Client: The target is the iron-sulfur cluster assembly accessory protein from Nitrospirota.

Target sequence: MDATTTYPVVLTGNAIKEVKRIMSDNKIAGGGLRIGVTGGGCAGFTYTLNFDNEVRSDDQTYEVEGIKVIIDMKSALYLHGTTVDYTSGLTGGGFRFINPQAKGSCGCGSSFTA

Starting antibody Fv, numbered sequentially along each chain: VH: QVQLVQSGAEVKKPGSSVKVSCKASGYIFPFYVMHWVRQAPGQGLEWIGYIYPGMGKAEYNQKFKDKATITADESTNTAYMELSSLRSEDTAVYYCAREDYVLDYWGQGTLVTVSS VL: DIQMTQSPSTLSASVGDRVTITCSASSSVRFLHWYQQKPGKAPKLLIYTASNLASGVPARFSGSGSGTEFTLTISSLQPDDFATYYCHQDDGLSFTFGQGTKVEVK

Co-folded model of the target and the binder:
Amino acid sequence: MDATTTYPVVLTGNAIKEVKRIMSDNKIAGGGLRIGVTGGGCAGFTYTLNFDNEVRSDDQTYEVEGIKVIIDMKSALYLHGTTVDYTSGLTGGGFRFINPQAKGSCGCGSSFTA
Amino acid sequence: QVQLVQSGAEVKKPGSSVKVSCKASGYIFPFYVMHWVRQAPGQGLEWIGYIYPGMGKAEYNQKFKDKATITADESTNTAYMELSSLRSEDTAVYYCAREDYVLDYWGQGTLVTVSS
Amino acid sequence: DIQMTQSPSTLSASVGDRVTITCSASSSVRFLHWYQQKPGKAPKLLIYTASNLASGVPARFSGSGSGTEFTLTISSLQPDDFATYYCHQDDGLSFTFGQGTKVEVK
């Protein structure tokens, strides 16, 4: 696997466990975790997570505890230094993004202002 | 194979509303952002907004904030866009499109005609 | 919002011609894509991130540019290439398409 000298996104142990659970439950073999952002919102950017087999020529890829992480060139710019965590509880489970570049977020934590 | 199948054409009177559906198959629906884009007759493409079904998050082009409401139903893998207070200027083909960095799969389009 | 202006709006060409379409942005754009649309069909991705060909796109298509100026080139026009072409920027808080360039038979 080809890793860059920079790792824009860090996964916590809780996030890793949940990613592995989702992949197992959905029988996703050989795929990777694509972490990204999309624009066009009231808070500016929305974080995205999906499971993708395709790596494009301008993607960054690296491995975290058996998980192939894929980040496109645009997303790497906005996500650098971000920690992805997972929280479970009575309010429902969810991935949480701790992004030092974010200047604000909506109440759900799924979007941010850069 | 990824497929987006939209509801059929609609003819509406000014002042009414319409709800367009986009049924997705061939991928895990909640994990991908779904966009809505319109194209008025003889005109270019105009972005309306999107929904991220897994997070229940909809975002809008400011121009359409008071016109469009975008929702999704994960149990049927279907995205919806409702247009309110229709005017003749809203006559267009409305597309749904999946985002995976780019808009990689598009529905066939739904023509909404608004005339008196 | 970043405004995307395509030139020309309409282009008449013959099979075998070299076709060049430009897209100008009102401010700097880092992530620009090109889409092809045939009458009655949804758009189809052609080029992503200015210069990368999408899967299955013939090598006669190429893209270049950065900042505010981007170019789509068809090196030798084929009958299947008569269509409308759109640039699309995805570099910030909005998603903006150019107004389109229709390539039609001379």

Consultant: All structures and binding changes here come from a computational model rather than from measurement.

Client: What happens with H:Y32K in the heavy chain and L:R30V in the light chain?

Consultant: Predicted affinity falls. H:Y32 rests against target N50 and hydrogen-bonds to the backbone of target F51, while L:R30 contacts target L77. Lysine may be a poor substitute for the phenol ring, and valine has less reach than arginine, but the model cannot place this variant reliably.

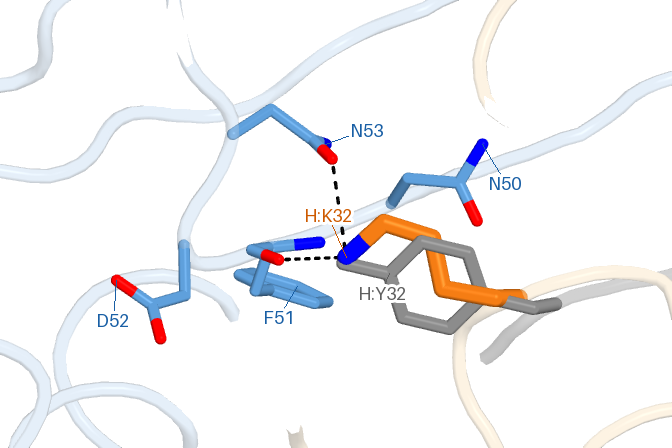
H:Y32K beside target N50, F51 and D52, with the old side chain gray, the new one orange and target residues blue. Each close-up shows one of several predicted models, with close polar atoms joined by dashes; the text counts only contacts that most of the models share.

Client: How about H:F31W with L:F31I?

Consultant: This is expected to be a much weaker binder. H:F31 sits against target I22, N50 and F51, and L:F31 against target M73 and K74. The variant's position is uncertain, though tryptophan could crowd the first patch and isoleucine could cover less of the second.

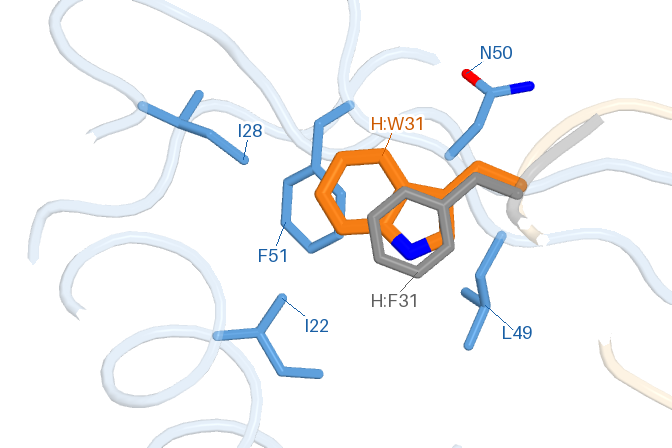
H:F31W, overlaid on the parent's pose, near target I22, N50 and F51.

Client: And H:Y52F with L:F95H?

Consultant: Predicted affinity falls sharply. Phenylalanine lacks the hydroxyl with which H:Y52 can bond to the backbone of target L49. Histidine puts a more polar ring where L:F95 lies against target G39 and G40. Either could matter, and no dependable structure emerges to separate them.

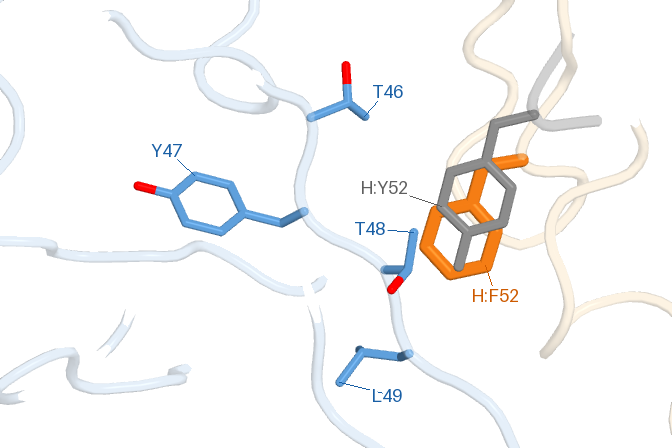
H:Y52F beside target T46, T48 and L49.

Client: What do H:I28L and H:E59W do?

Consultant: The variant is less likely to bind, by the model. H:I28 contacts target N26 and I28, and H:E59 contacts target G41. Leucine changes the branching and tryptophan adds bulk beside a target loop, but the new contacts are too uncertain to establish a cause.

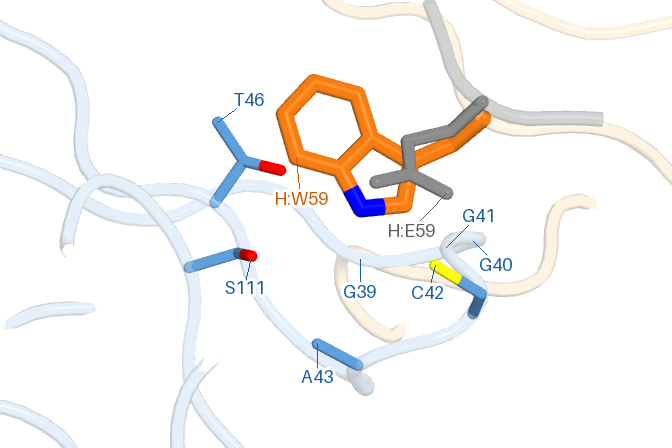
H:E59W, overlaid on the parent's pose, near target G40, G41 and A43.

Client: What about H:Y101L and L:G92H?

Consultant: That pair is inferior by the score. It removes the H:Y101 ring from target D72 and adds a side chain at L:G92, which only grazes the target loop around G40 and F45. Without a reliable bound arrangement, the reason stays open.

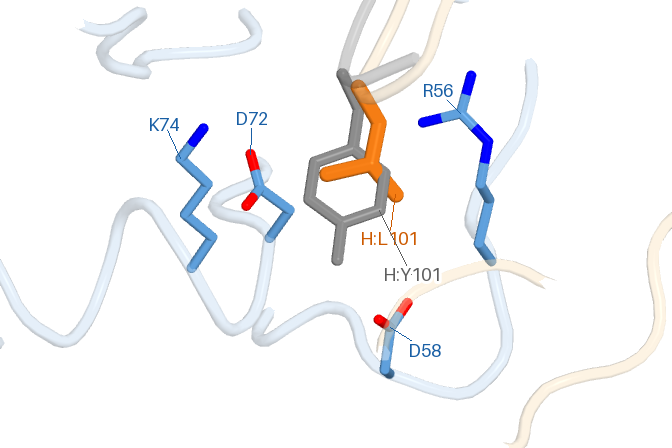
H:Y101L among target R56, D58, D72 and K74.

Client: How does H:D100T with L:G92I fare?

Consultant: Predicted affinity rises greatly, and this becomes the parent sequence. In CDR-H3, H:D100 forms a salt bridge with target R34 but sits near the negatively charged target D52. Threonine gives up the bridge and presumably relieves the repulsion, while still hydrogen-bonding to target R56.

In CDR-L3, isoleucine reaches target V37, F45 and Y78, and its backbone bonds to that of target G40. It seems to fill a hydrophobic space that glycine leaves empty. Both changes make chemical sense, so neither can take sole credit.

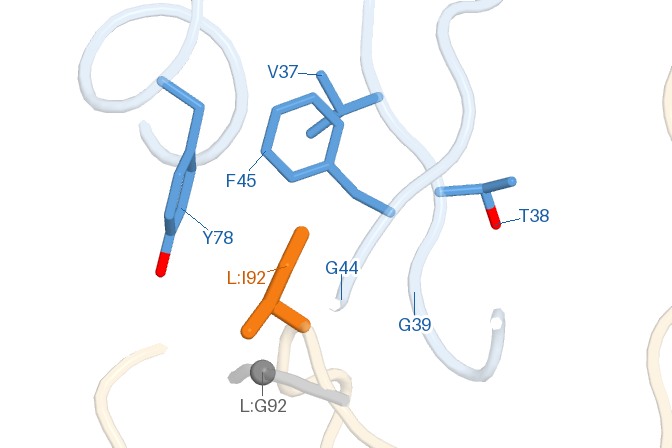
L:G92I among target V37, F45 and Y78.

Client: On that parent, what about H:G54A and H:M55A?

Consultant: The modelled interface improves, so both mutations join the parent sequence. H:G54 brushes target F112 and H:M55 contacts target T46 and S110, yet neither alanine keeps a steady contact. The benefit may be indirect, through a better-seated CDR-H2. Although some packing is lost elsewhere, H:Y50 regains a hydrogen bond to the backbone of target G39, and the H:F31 backbone gains one to target N50.

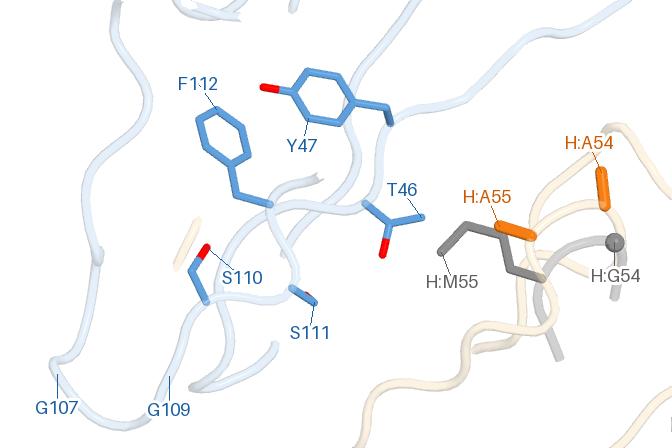
H:G54A and H:M55A near target T46, S110 and F112.

Client: What follows from L:D90Q and L:L93R?

Consultant: A weaker binder is expected. L:D90 forms a salt bridge with target K74, which neutral glutamine hardly reaches. L:L93 has little contact to lose, and arginine there only skims target G44. The lost charge pair is the likelier cause, though it is not isolated.

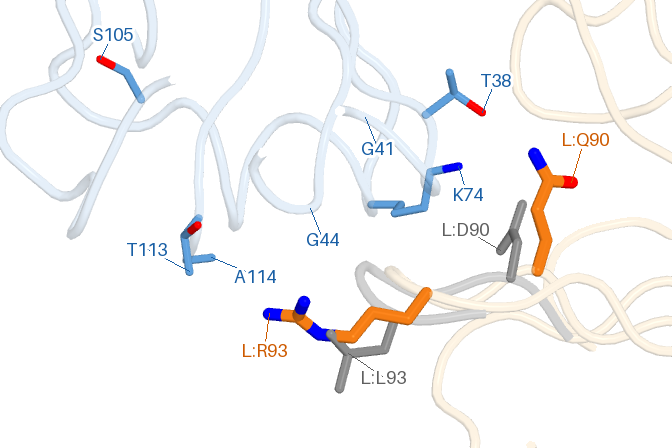
L:D90Q and L:L93R near target T38, G44 and K74.

Client: And H:K57L with H:Y101R?

Consultant: Predicted affinity is about unchanged, and the parent sequence stays. Leucine trades the hydrogen bonds of H:K57 with target F45 and T46 for contact with target S110. H:R101 keeps the tyrosine's packing against target D72 and K74, adding a salt bridge to the former but a like charge beside the latter. Gains and losses may cancel.

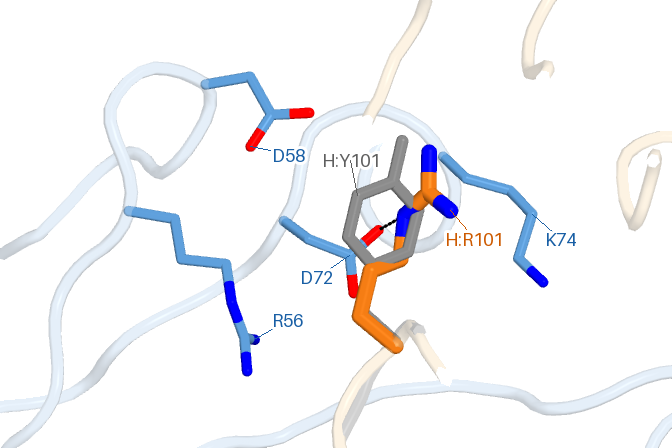
H:Y101R beside target D72 and K74.

Client: What about H:I28K and H:V102P?

Consultant: The modelled interface deteriorates badly. H:I28 nestles against target N26, I28 and F51, whereas lysine offers just a hydrogen bond to the target N26 backbone. Nearby, H:F31 loses target I22 and L49, suggesting that the hydrophobic patch loosens. H:P102, like the valine, scarcely meets target R56, but it could distort CDR-H3.

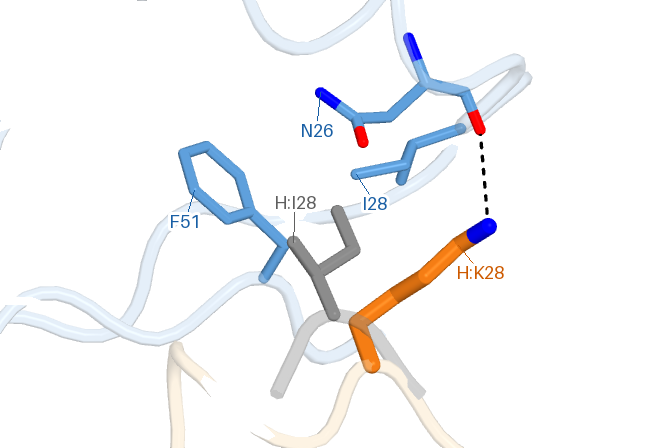
H:I28K beside target N26, I28 and F51.

Client: How do H:V102A and L:F95L compare with the parent?

Consultant: They are far inferior by the score, with no trustworthy placement. H:V102 has only a glancing contact with target R56, while L:F95 covers target G39 and G40. Glycines expose their backbone, which a flat ring may cover better than leucine does. Alanine might also weaken support within CDR-H3.

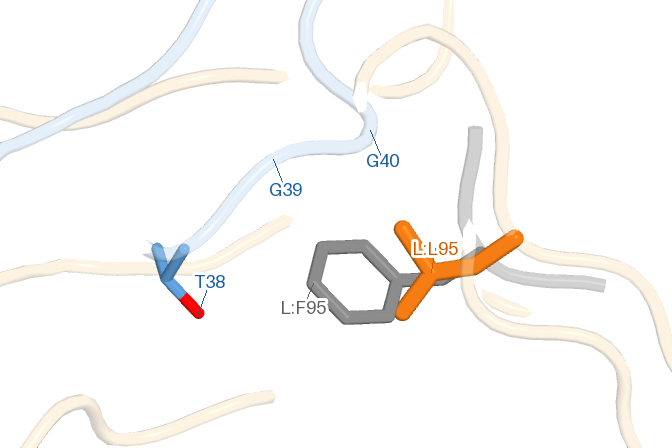
L:F95L beside target T38, G39 and G40.

Client: What if H:F31D accompanies H:Y52F?

Consultant: Binding becomes much less likely, by the model. The new contacts are unresolved, but aspartate puts a charge where H:F31 meets the nonpolar target residues I22, L49 and F51, which is probably costly. H:Y52 again loses the hydroxyl suited to the target L49 backbone.

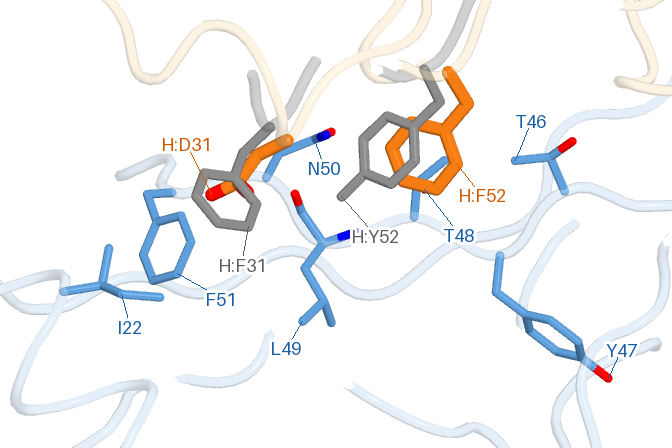
H:F31D and H:Y52F, overlaid on the parent's pose, near target I22, T48, L49 and F51.

Client: And H:F31Y with H:Y50W?

Consultant: The variant is about level by the score and is not carried forward. H:Y31 preserves the phenylalanine's contacts and also reaches target F95. H:W50 keeps the tyrosine's packing against target T38, G39 and T46, but of its hydrogen bonds retains only that to G39. These aromatic swaps appear tolerated, at least together.

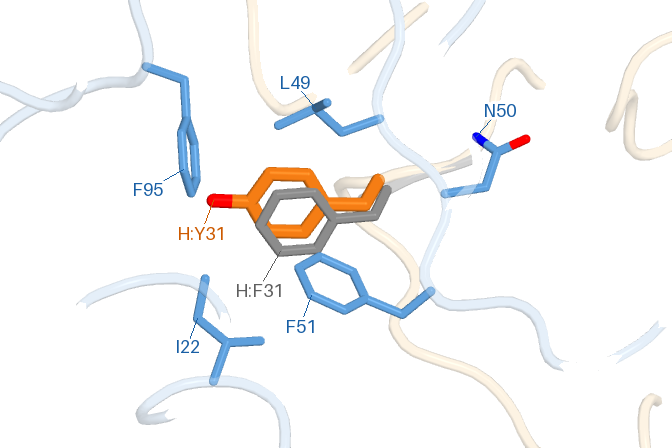
H:F31Y among target I22, L49, F51 and F95.

Client: What do H:Y101K and H:D104E give?

Consultant: Predicted affinity falls. H:K101 stays against target D72 and gains salt bridges with target D58 and D59, but no longer contacts target K74. H:E104 keeps the aspartate's bridge to target R56 while approaching the like-charged target E54, and H:T100 loses its hydrogen bonding to target R56. These costs apparently outweigh the new charge pairs.

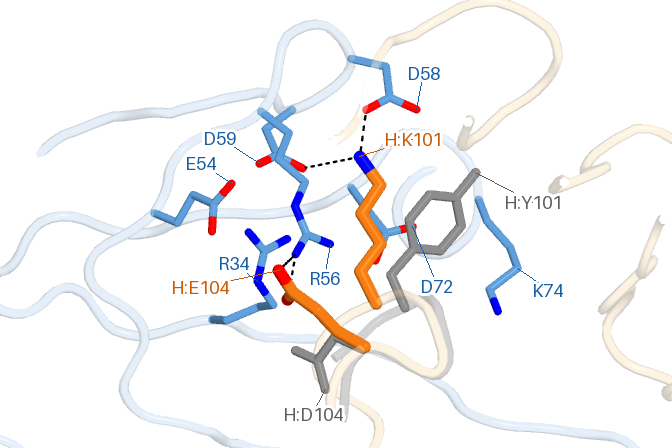
H:Y101K and H:D104E among target E54, R56, D58, D59 and D72.

Client: How about H:Y32L with H:Y52F?

Consultant: This is expected to be a far weaker binder. In the parent, these tyrosines hydrogen-bond to the backbone of one target strand, at F51 and L49 respectively. Neither replacement side chain can do so, which is a plausible cause, although the variant's own geometry is unsettled.

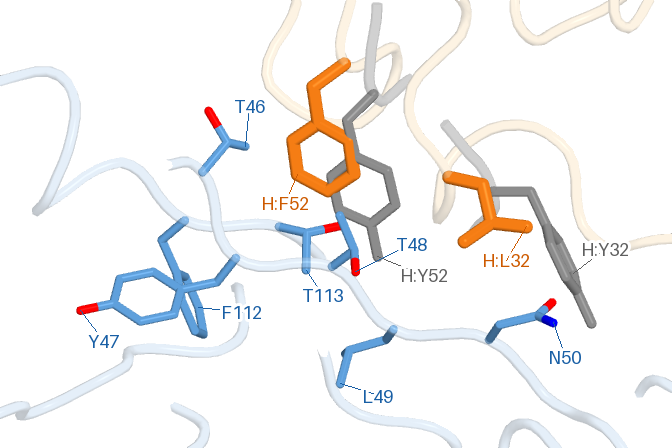
H:Y32L and H:Y52F near target T48, L49 and N50.

Client: What happens with H:Y32I and L:I92G?

Consultant: Predicted affinity falls steeply. H:I32 still touches target N50 but lacks the tyrosine's bond to target F51. Restoring L:G92 gives up the packing against target F45 and Y78 and the backbone bond with target G40. That fits a useful role for L:I92, without isolating it.

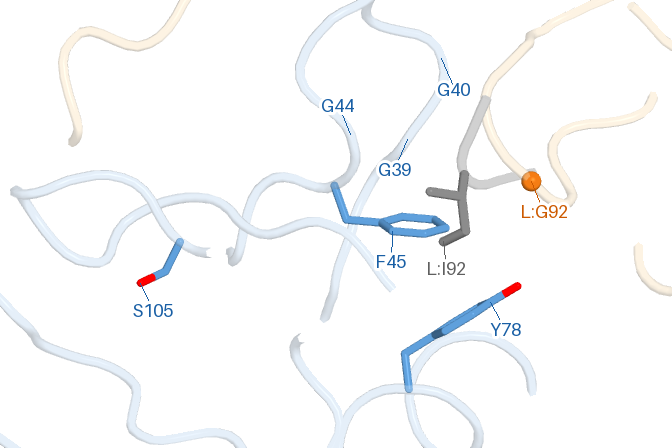
L:I92G beside target G40, F45 and Y78.

Client: And H:I28V with L:F95D?

Consultant: The modelled interface deteriorates. The shorter H:V28 keeps target N26 and I28 but no longer reaches target F51. H:D95 merely grazes target G40, where the ring covers both G39 and G40, and H:Y50 loses its bond to target G39. Thinner packing at both sites may contribute.

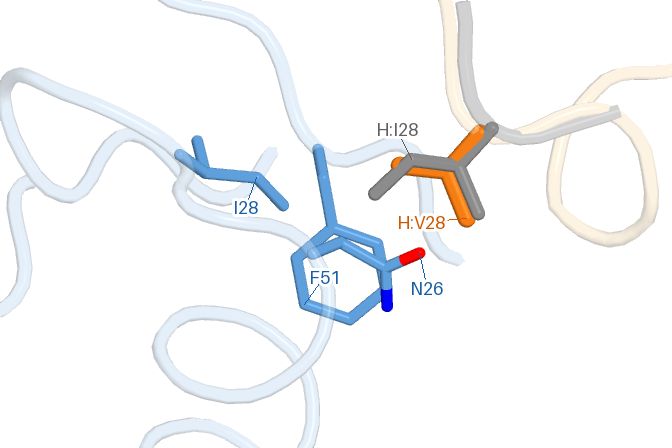
H:I28V beside target N26, I28 and F51.

Client: What about H:I28Q and H:Y32Q?

Consultant: The variant is much less likely to bind, by the model. H:Q28 holds only target I28, losing N26 and F51, while H:Q32 keeps target N50 without the bond to F51. H:F31, H:T100 and H:Y101 also lose contacts, suggesting that the disturbance spreads beyond CDR-H1.

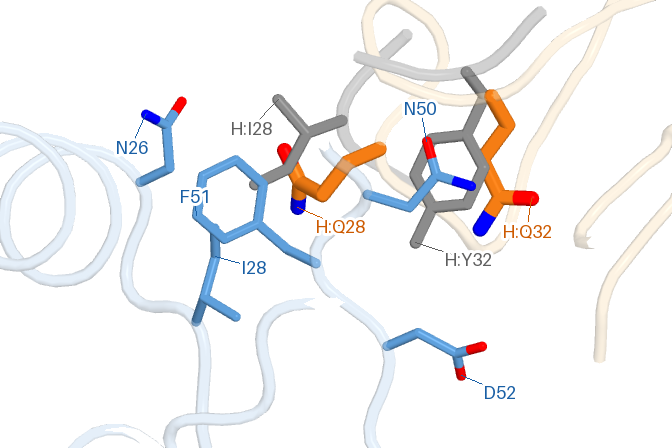
H:I28Q and H:Y32Q near target N26, I28, N50 and F51.

Client: Which design is best overall?

Consultant: The one carrying H:G54A, H:M55A, H:D100T and L:G92I. It is expected to be a much stronger binder than the starting antibody, and its interface is predicted with confidence.

Final sequence: VH: QVQLVQSGAEVKKPGSSVKVSCKASGYIFPFYVMHWVRQAPGQGLEWIGYIYPAAGKAEYNQKFKDKATITADESTNTAYMELSSLRSEDTAVYYCARETYVLDYWGQGTLVTVSS VL: DIQMTQSPSTLSASVGDRVTITCSASSSVRFLHWYQQKPGKAPKLLIYTASNLASGVPARFSGSGSGTEFTLTISSLQPDDFATYYCHQDDILSFTFGQGTKVEVK

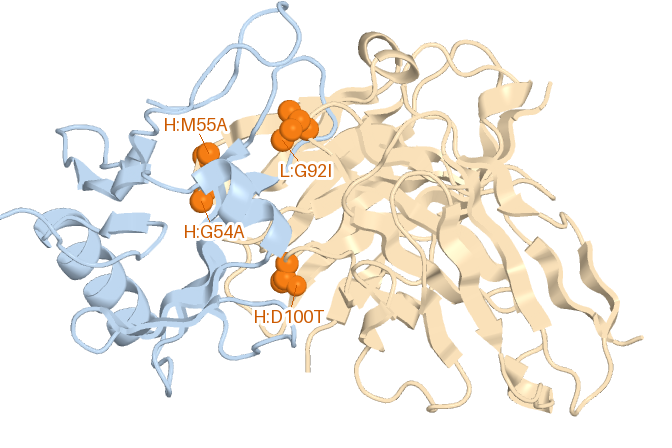
The whole final complex, with the target pale blue, the binder pale orange and side chains that differ from the start as orange spheres.

Client: So what does this target want from a binder?

Consultant: The mutations come in pairs, so single-position preferences are inferences. The predictions favor hydrophobic cover on two patches: H:I28 and phenylalanine or tyrosine at H:31 around target F51, and L:I92 against target F45 and Y78. They also favor tyrosines at H:32 and H:52 to bond with the target strand's backbone, and aromatic rings at H:50 and L:95 along target T38 to G40. Small alanines suit H:54 and H:55.

Around the target's charged residues, the favored design has neutral, polar H:T100 and acidic H:D104 at target R56, and acidic L:D90 at target K74. The predictions argue against charged or amide side chains at H:28, charge at H:31, replacing H:Y32, H:Y52 or L:F95, and adding a salt bridge at the cost of nearby repulsion or existing hydrogen bonds.